# Reshaping a nanobody interface with TsaE

Target, the bacterial tRNA threonylcarbamoyladenosine biosynthesis protein TsaE: METIITNSVKQTQEIGTKLARKLRKGDIVCLYGNLGSGKTSFVQGLAKGLGISKRIISPTFIIMRSYEIKNYNFYHIDLYRIYGKDDLIPLGITELIKSRENILAIEWAEKLNEVLPQKRIDLHFKQVDENTRSILMERHE

Starting binder, a 113-residue nanobody (VHH): EVQLVESGGGVVQPGGSLRLSCVASRIEISENVMAWYRQTPGNQRDWLATIHIRGHRVYADSVKGRFTVSRDNAKNTVYLQMNSLRPEDTALYYCRDFSNGYWGQGTLVTVSS

This is the structural model for those sequences.
């Protein structure tokens, strides 16, 4: 369990880039926190660290975007608009989690409920003030 | 306001085929995750098929191999091709804009001899 303080969007992105270098195929990153707390900035840094050059935009309306990494994908998933487990199966999210064939970054991961995987990385984002964010990182095995 | 209008339902014999259409207005289906559901009397809506923006398709086990979801972005239309129909496929069929949560009013399919 580790708490990280950042004082800019760029610092938040840099923390994401550092985590990406430690990620392996099958890793699932769960992001928690309110709007404006730094989740998407962090995912931009993750994507950069994974070698993805495409623009990262939160998939709030479309729920998920995929990006290719050599032999597998990075999925950026945003569950903000999901209101029950009955939506996860039709979207194929349950299968993505169970397969462990890709790297997933899931915003609003509290919506997963009983689908939440035991092996995961939890990131709790808080806005401390206008330019300061707090990121609590916890790895679950 | 967003509208999803299903059509193509009707009466068909077991083993037959139907193609359902869902025409969307005031949204671009090319930018949305679209799905088909059905509902029998006294039951909740059952999910059947989803088509993602990049064309990936996900199907319920009950319809795999018999139903195919597709879209024509130029016509702003989502399709459900239903083959090898069975009496248990009798239901009211709904189109859903999964991304924004909109539903159509449904089109009735009856499979009977």
């Amino acid at each position: 369990m580790e708490t990280i303080i950042t004082n800019s969007v760029k610092q938040t992105q840099e923390i994401g880039t550092k985590l990406a270098r430690k990620l392996r195929k099958g890793d699932i990153v769960c992001l928690y926190g309110n709007l404006g707390s730094g989740k998407t900035s962090f995912v931009q840094g993750l994507a950069k660290g994974l070698g993805i050059s495409k623009r990262i935009i939160s998939p709030t309306f479309i729920i998920m975007r995929s990006y290719e990494i050599k032999n597998y994908n990075f999925y950026h998933i945003d569950l903000y608009r999901i209101y029950g487990k009955d939506d996860l199966i039709p979207l194929g999210i349950t299968e993505l989690i169970k397969s462990r064939e890709n790297i997933l970054a899931i915003e609003w991961a509290e919506k997963l409920n009983e689908v939440l995987p035991q092996k995961r990385i939890d990131l709790h984002f808080k806005q401390v003030d206008e330019n300061t964010r707090s990121i609590l990182m916890e790895r679950h095995e | 306001e967003v509208q999803l209008v299903e059509s193509g339902g009707g009466v068909v014999q077991p083993g037959g085929s139907l193609r359902l259409s869902c025409v969307a207005s005031r949204i671009e289906i090319s930018e949305n995750v679209m799905a088909w559901y059905r509902q029998t009397p006294g039951n909740q809506r059952d999910w059947l098929a989803t088509i993602h923006i990049r064309g990936h398709r996900v199907y319920a086990d009950s319809v795999k191999g018999r139903f195919t979801v597709s879209r024509d972005n130029a016509k702003n239309t989502v399709y459900l091709q239903m083959n090898s129909l069975r009496p248990e496929d009798t239901a009211l069929y709904y189109c859903r804009d999964f991304s924004n949560g909109y539903w159509g009013q449904g089109t009735l399919v009856t499979v009977s001899s």

The site on TsaE spanned a loop at F61–I63, the strand that follows it, and a helical stretch at P90 and L91. The starting binder met it mainly through its CDR2 and CDR3 loops, with framework W47 resting on target P90. Numbering is sequential along each chain, not by an antibody scheme.

All structures and outcomes here were computed by a predictive model, and none was measured. Each mutant was built on, and compared with, the best design so far, called the incumbent.

## CDR1 and CDR2 beside the target helix

With V33I, the binder's engagement with the target was predicted to be roughly preserved. In CDR1, V33 had only grazed target I62 and L91, whereas the longer isoleucine packed against L91. That contact alone was not enough to displace the starting design.

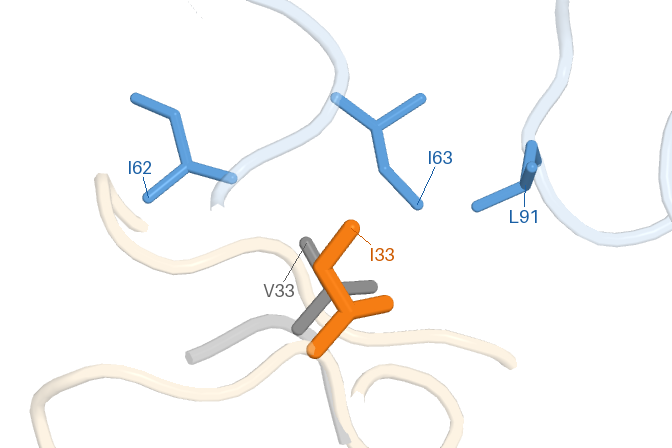
V33I near target I62, I63 and L91, with the old side chain gray, the new one orange and target residues blue. These views use one predicted model apiece and draw its polar contacts as dashes; the text counts only contacts that most of the models share.

The mutant combining V33I and H56F showed improved predicted binding. I33 again met target L91. In CDR2, H56 had lacked a lasting contact, but phenylalanine packed on target L96, and binder K64 gained a salt bridge with target E95. Since V33I alone had changed little, the gain pointed to H56F, probably because a nonpolar ring suited the leucine surface. Both replacements were carried forward.

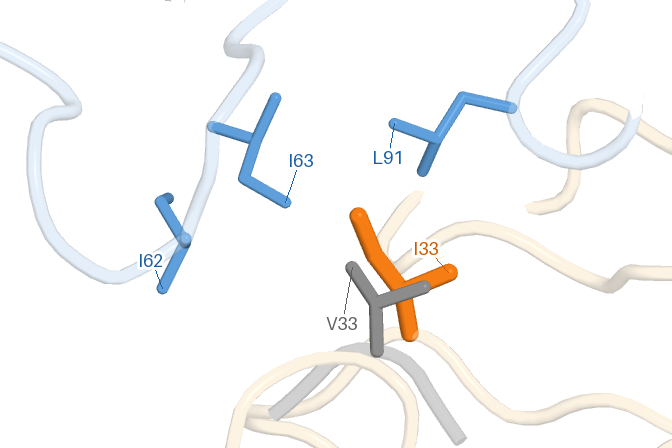
V33I beside target I62, I63 and L91.

## CDR2 and CDR3 across the strand and helix

When H52F and R54I were introduced, the computed verdict was severe impairment. Binder H52 had packed on target M64 and L91 and hydrogen-bonded to the L91 backbone, a bond phenylalanine cannot make. Binder R54 had lain near the like-charged target K54, so removing its charge might have helped. The mutant could not be placed reliably, however, leaving the cause unresolved.

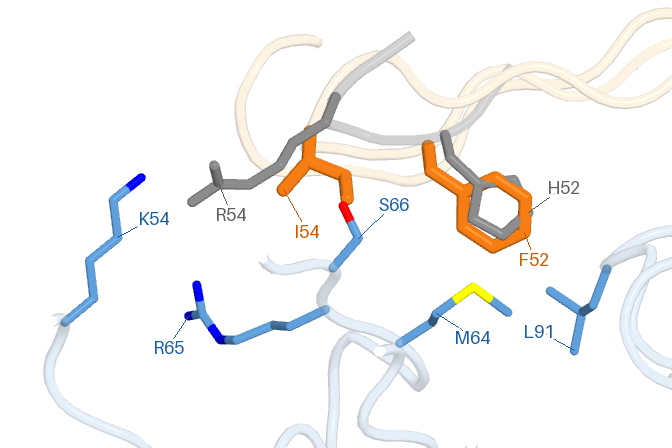
H52F and R54I with target K54, M64, S66 and L91.

Following R54K, V58Y and F98W, the binder was expected to bind much more weakly. Lysine retained the positive charge at binder position 54. V58 in CDR2 had rested on target G92, and F98 in CDR3 on target I63, D87, P90 and L91. Larger rings may have crowded these sites, but no trustworthy complex emerged to show it.

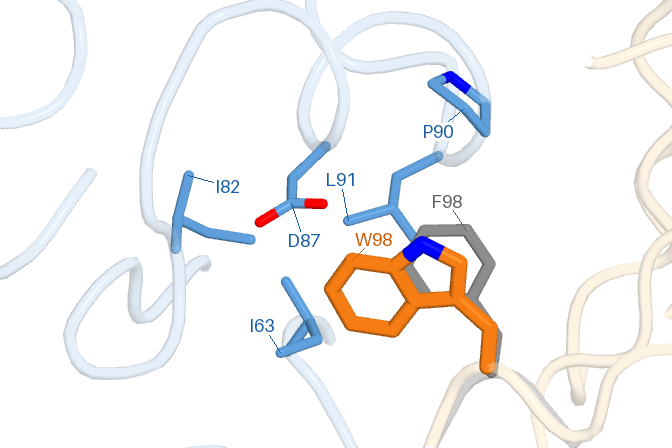
F98W among target I63, D87, P90 and L91.

Taking on E31M and H52Y was predicted to impair engagement. Binder position 31, in CDR1, merely traded a glancing touch on target I62 for one on F61. Tyrosine kept the histidine's packing and its bond to the L91 backbone. Binder I33 gained target I63, but F56 left target L96, a plausible cost that could not be assigned to either replacement.

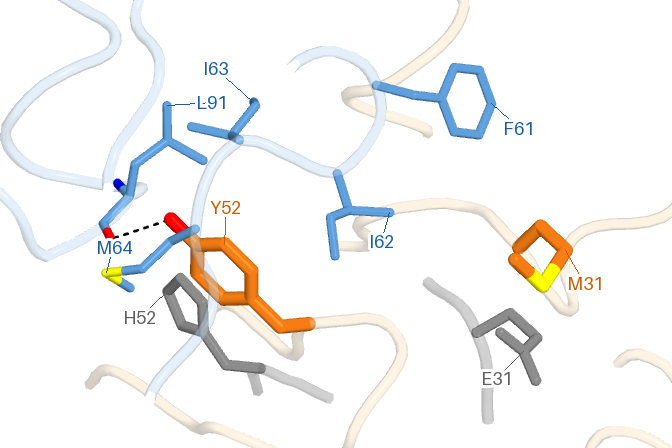
H52Y and E31M near target F61, I62, M64 and L91.

The I33T and F98Y mutant showed reduced binding in the model. Threonine only brushed target L91, where isoleucine had packed. Tyrosine kept target I63, P90 and L91 but lost D87. Both replacements brought a hydroxyl to a largely nonpolar surface without gaining a hydrogen bond, which may explain the decline.

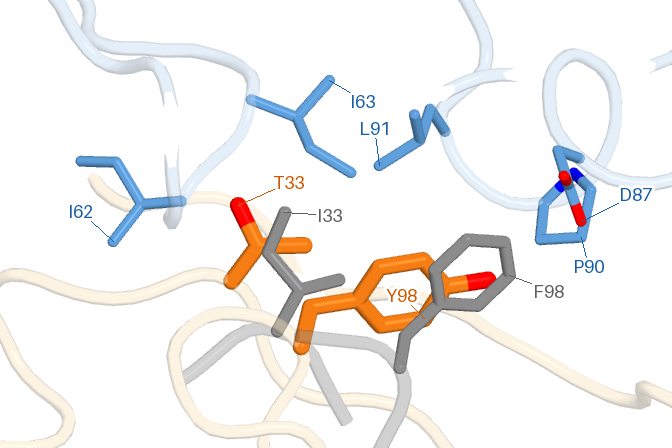
F98Y and I33T with target I63, D87, P90 and L91.

For H52L, R54A and F98L together, the predicted verdict was improvement. L52 gave up the packing and hydrogen bond at target L91, kept M64 and reached L96. A54 removed the positive charge near target K54 and packed on Y75. L98 held target P90 and L91 while releasing I63 and D87.

The surrounding contacts shifted too. Binder I33 and I53 gained target M64, I53 left I62, and F56 packed on E95, whose salt bridge with binder K64 disappeared. The smaller side chains perhaps let the loops settle more snugly, though none could be credited individually. This mutant became the incumbent.

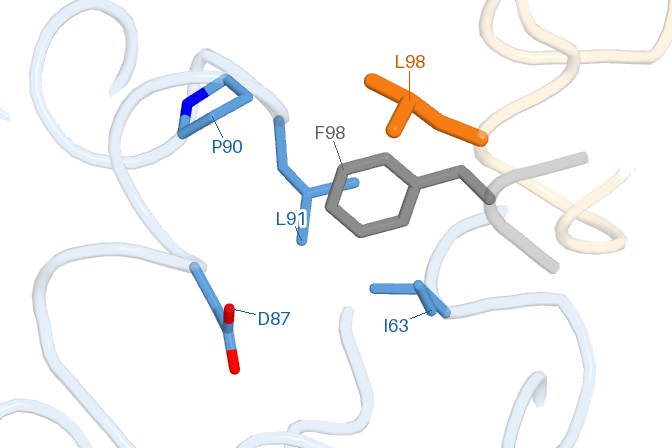
F98L beside target I63, D87, P90 and L91.

## The loops around target I62 to M64

After the reversion I33V, the binder was predicted to bind more weakly. Valine still packed on target M64 and L91, and binder S99 even gained a hydrogen bond to the target I62 backbone, so the contacts did not explain the loss. Isoleucine's extra carbon, which had made little difference in the starting design, apparently mattered in the rearranged interface.

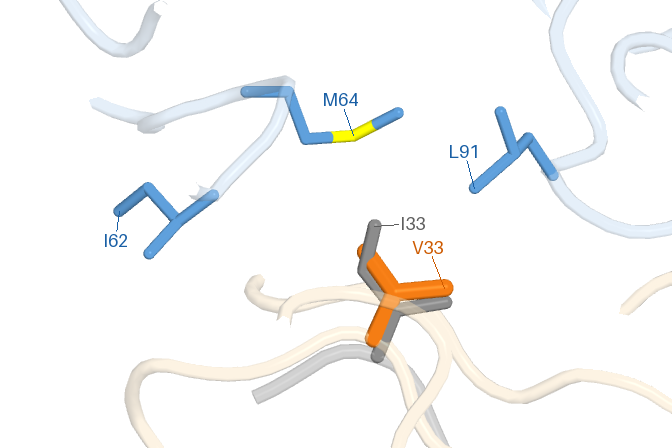
I33V near target I62, M64 and L91.

With I53P, engagement was predicted to be greatly enhanced. In CDR2, I53 had packed on target M64 and R65. Proline kept M64, left R65 and formed a backbone hydrogen bond with target Y75, necessarily through its carbonyl because proline has no amide hydrogen. Binder L52 also gained Y75, I33 gained I63, and S99 bonded to the I62 backbone. Proline restricts backbone rotation and may have held the loop in a shape that fitted the site. It was carried forward.

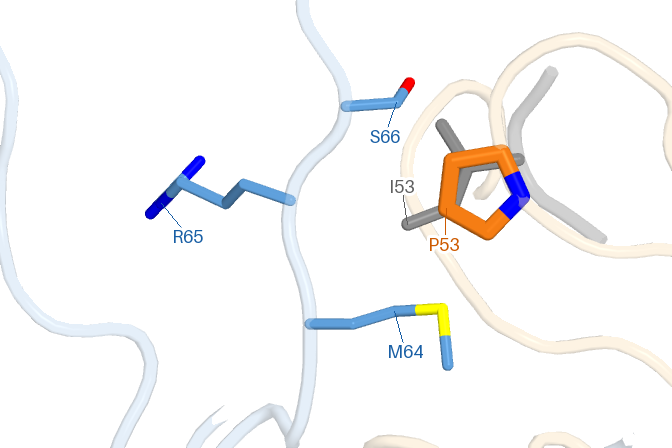
I53P beside target M64, R65 and S66.

The S99L mutant showed sharply reduced predicted binding. In CDR3, serine had packed on target I62 and hydrogen-bonded to its backbone, while the serine's own backbone bonded to target R81. Leucine packed on I62 and I63 but made neither bond, and binder I33 lost I63. Nonpolar bulk was apparently a poor substitute for a small polar anchor.

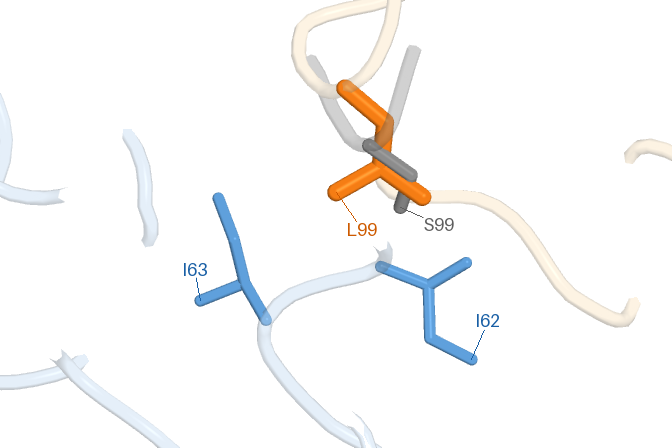
S99L against target I62 and I63.

When L52E and L98F were introduced, the model's verdict was marked impairment. Glutamate kept only target M64, losing the leucine's contacts with Y75 and L96. F98 added target I63 to P90 and L91, but binder I33 lost I63 and M64, and P53 lost M64. A carboxylate among nonpolar residues was a likely liability, although the restored ring may also have displaced its neighbors.

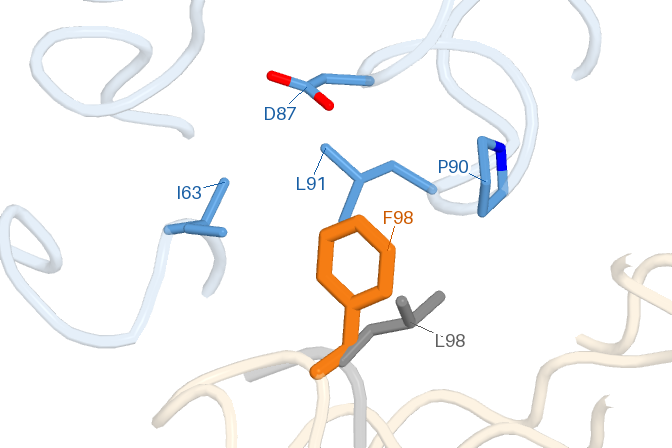
L98F with target I63, D87, P90 and L91.

## CDR2 from target P90 to S99

Following V58L, the binder was expected to bind more weakly. Leucine touched target G92 and E95 just as valine had, but binder L52 lost target Y75. The longer side chain may have nudged CDR2 out of position without finding a new partner.

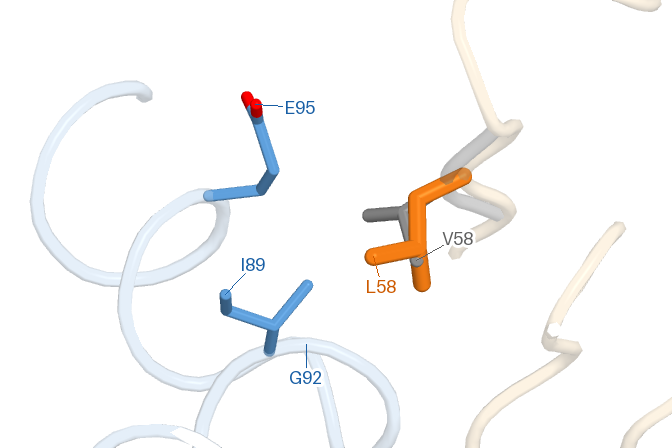
V58L near target I89, G92 and E95.

Adopting T50D and F56H was predicted to impair engagement severely, and the model found no dependable arrangement for the complex. Binder T50 had packed on target P90 and hydrogen-bonded to its backbone, while F56 had covered target E95, L96 and S99. Ionized aspartate cannot donate a hydrogen bond, and histidine had made no lasting contact in the starting design, so either could have contributed.

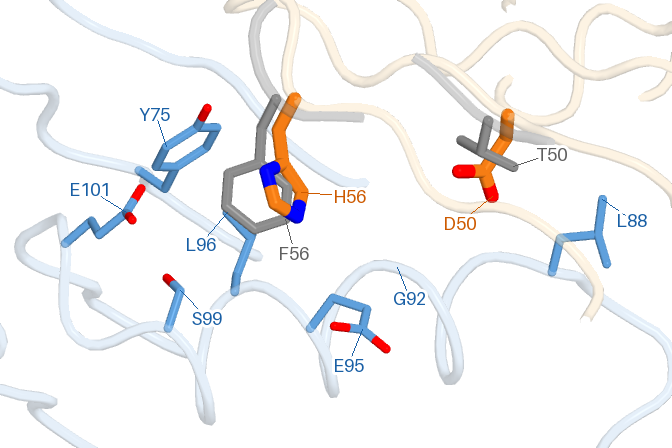
F56H and T50D with target Y75, E95, L96 and S99.

The E31D, L52A and F56D mutant showed much poorer computed binding, again without a reliable placement. E31D shortened a side chain that had formed a salt bridge with target R65. L52A removed most of the bulk that had met target M64, Y75 and L96, and F56D put an acid where the ring had touched acidic target E95. Lost packing and charge repulsion were both plausible causes.

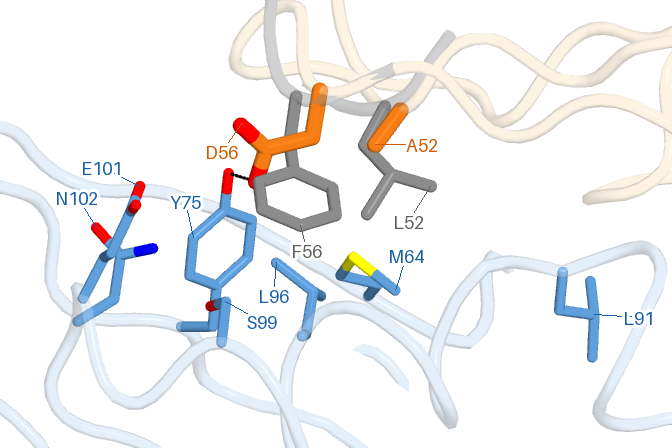
F56D and L52A among target M64, Y75, L96 and E101.

For T50I, L52I and L98Y, the predicted verdict was a large impairment. I50 packed on target P90 but lacked the hydroxyl to bond with its backbone. I52 kept all the leucine's partners, Y98 exchanged target P90 for I63 while retaining L91, and binder V58 lost target G92. The hold on the helix appeared to loosen, though the replacements could not be judged separately.

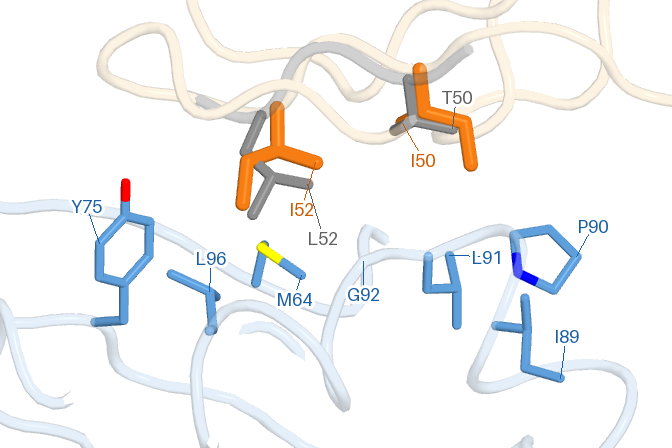
L52I and T50I near target M64, Y75, P90 and L96.

After T50V and P53K, the binder was predicted to bind far more weakly, and its position on the target was uncertain. Valine resembles threonine in shape but cannot make its hydrogen bond to target P90. Lysine added charge and flexibility where proline had met target M64 and Y75. Either change might have unsettled CDR2.

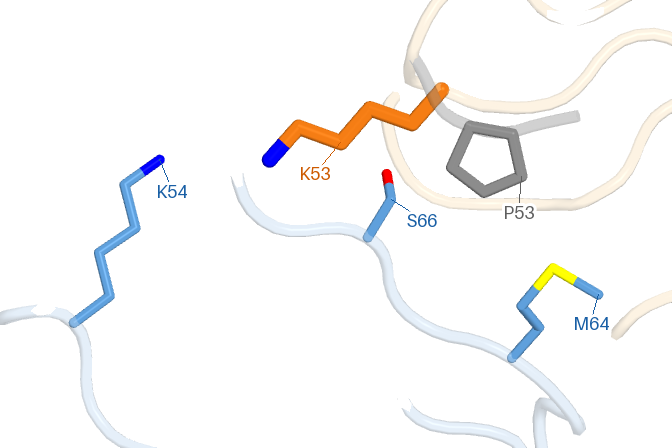
P53K with target K54, M64 and S66.

With F56G, engagement was predicted to be impaired. Glycine retained none of the ring's packing on target E95, L96 and S99. Binder L52 and P53 also lost their contacts with target Y75, and V58 left G92. This single replacement suggested that F56 helped seat the rest of CDR2.

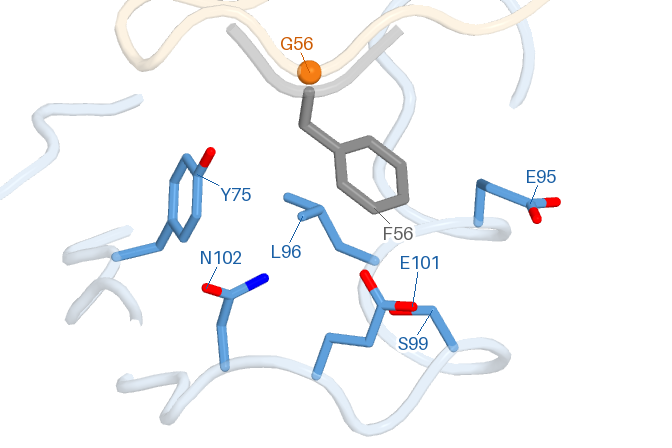
F56G near target Y75, E95, L96 and S99.

## The assembled interface

The best design overall was the incumbent established by I53P. It carried V33I, H52L, P53 in place of isoleucine, R54A, H56F and F98L. Its interface was modelled with confidence, and its predicted binding was far better than that of the starting binder.

Final binder: EVQLVESGGGVVQPGGSLRLSCVASRIEISENIMAWYRQTPGNQRDWLATILPAGFRVYADSVKGRFTVSRDNAKNTVYLQMNSLRPEDTALYYCRDLSNGYWGQGTLVTVSS

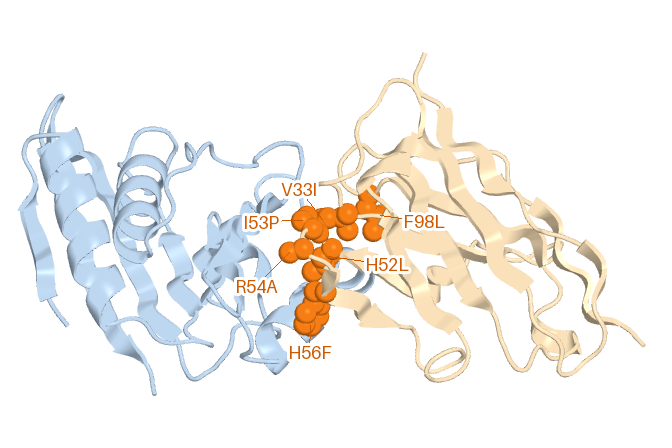
The whole final complex, with the target pale blue, the binder pale orange and side chains that differ from the start shown as orange spheres.

## What TsaE asks of a binder

The predictions favored close nonpolar packing over target I63, M64, Y75, P90, L91 and L96. On the binder, this meant isoleucine at 33, proline at 53, phenylalanine at 56 and a compact valine at 58, each supported by a single replacement. Leucines at 52 and 98 and alanine at 54 were favored as a group, while framework W47, never varied, lay on target I89 and P90.

The favored polar contacts were specific: binder S99 with the target I62 backbone and R81, T50 with the P90 backbone, the P53 backbone with Y75, and E31 with R65. The predictions argued against leucine at 99 or 58, shortening position 33 in the rearranged interface, and removing the ring at 56. With less certainty, because these changes came in combinations, they also disfavored losing the hydroxyl at 50, placing acids at 52 or 56, and putting large aromatic rings at 52 or 98.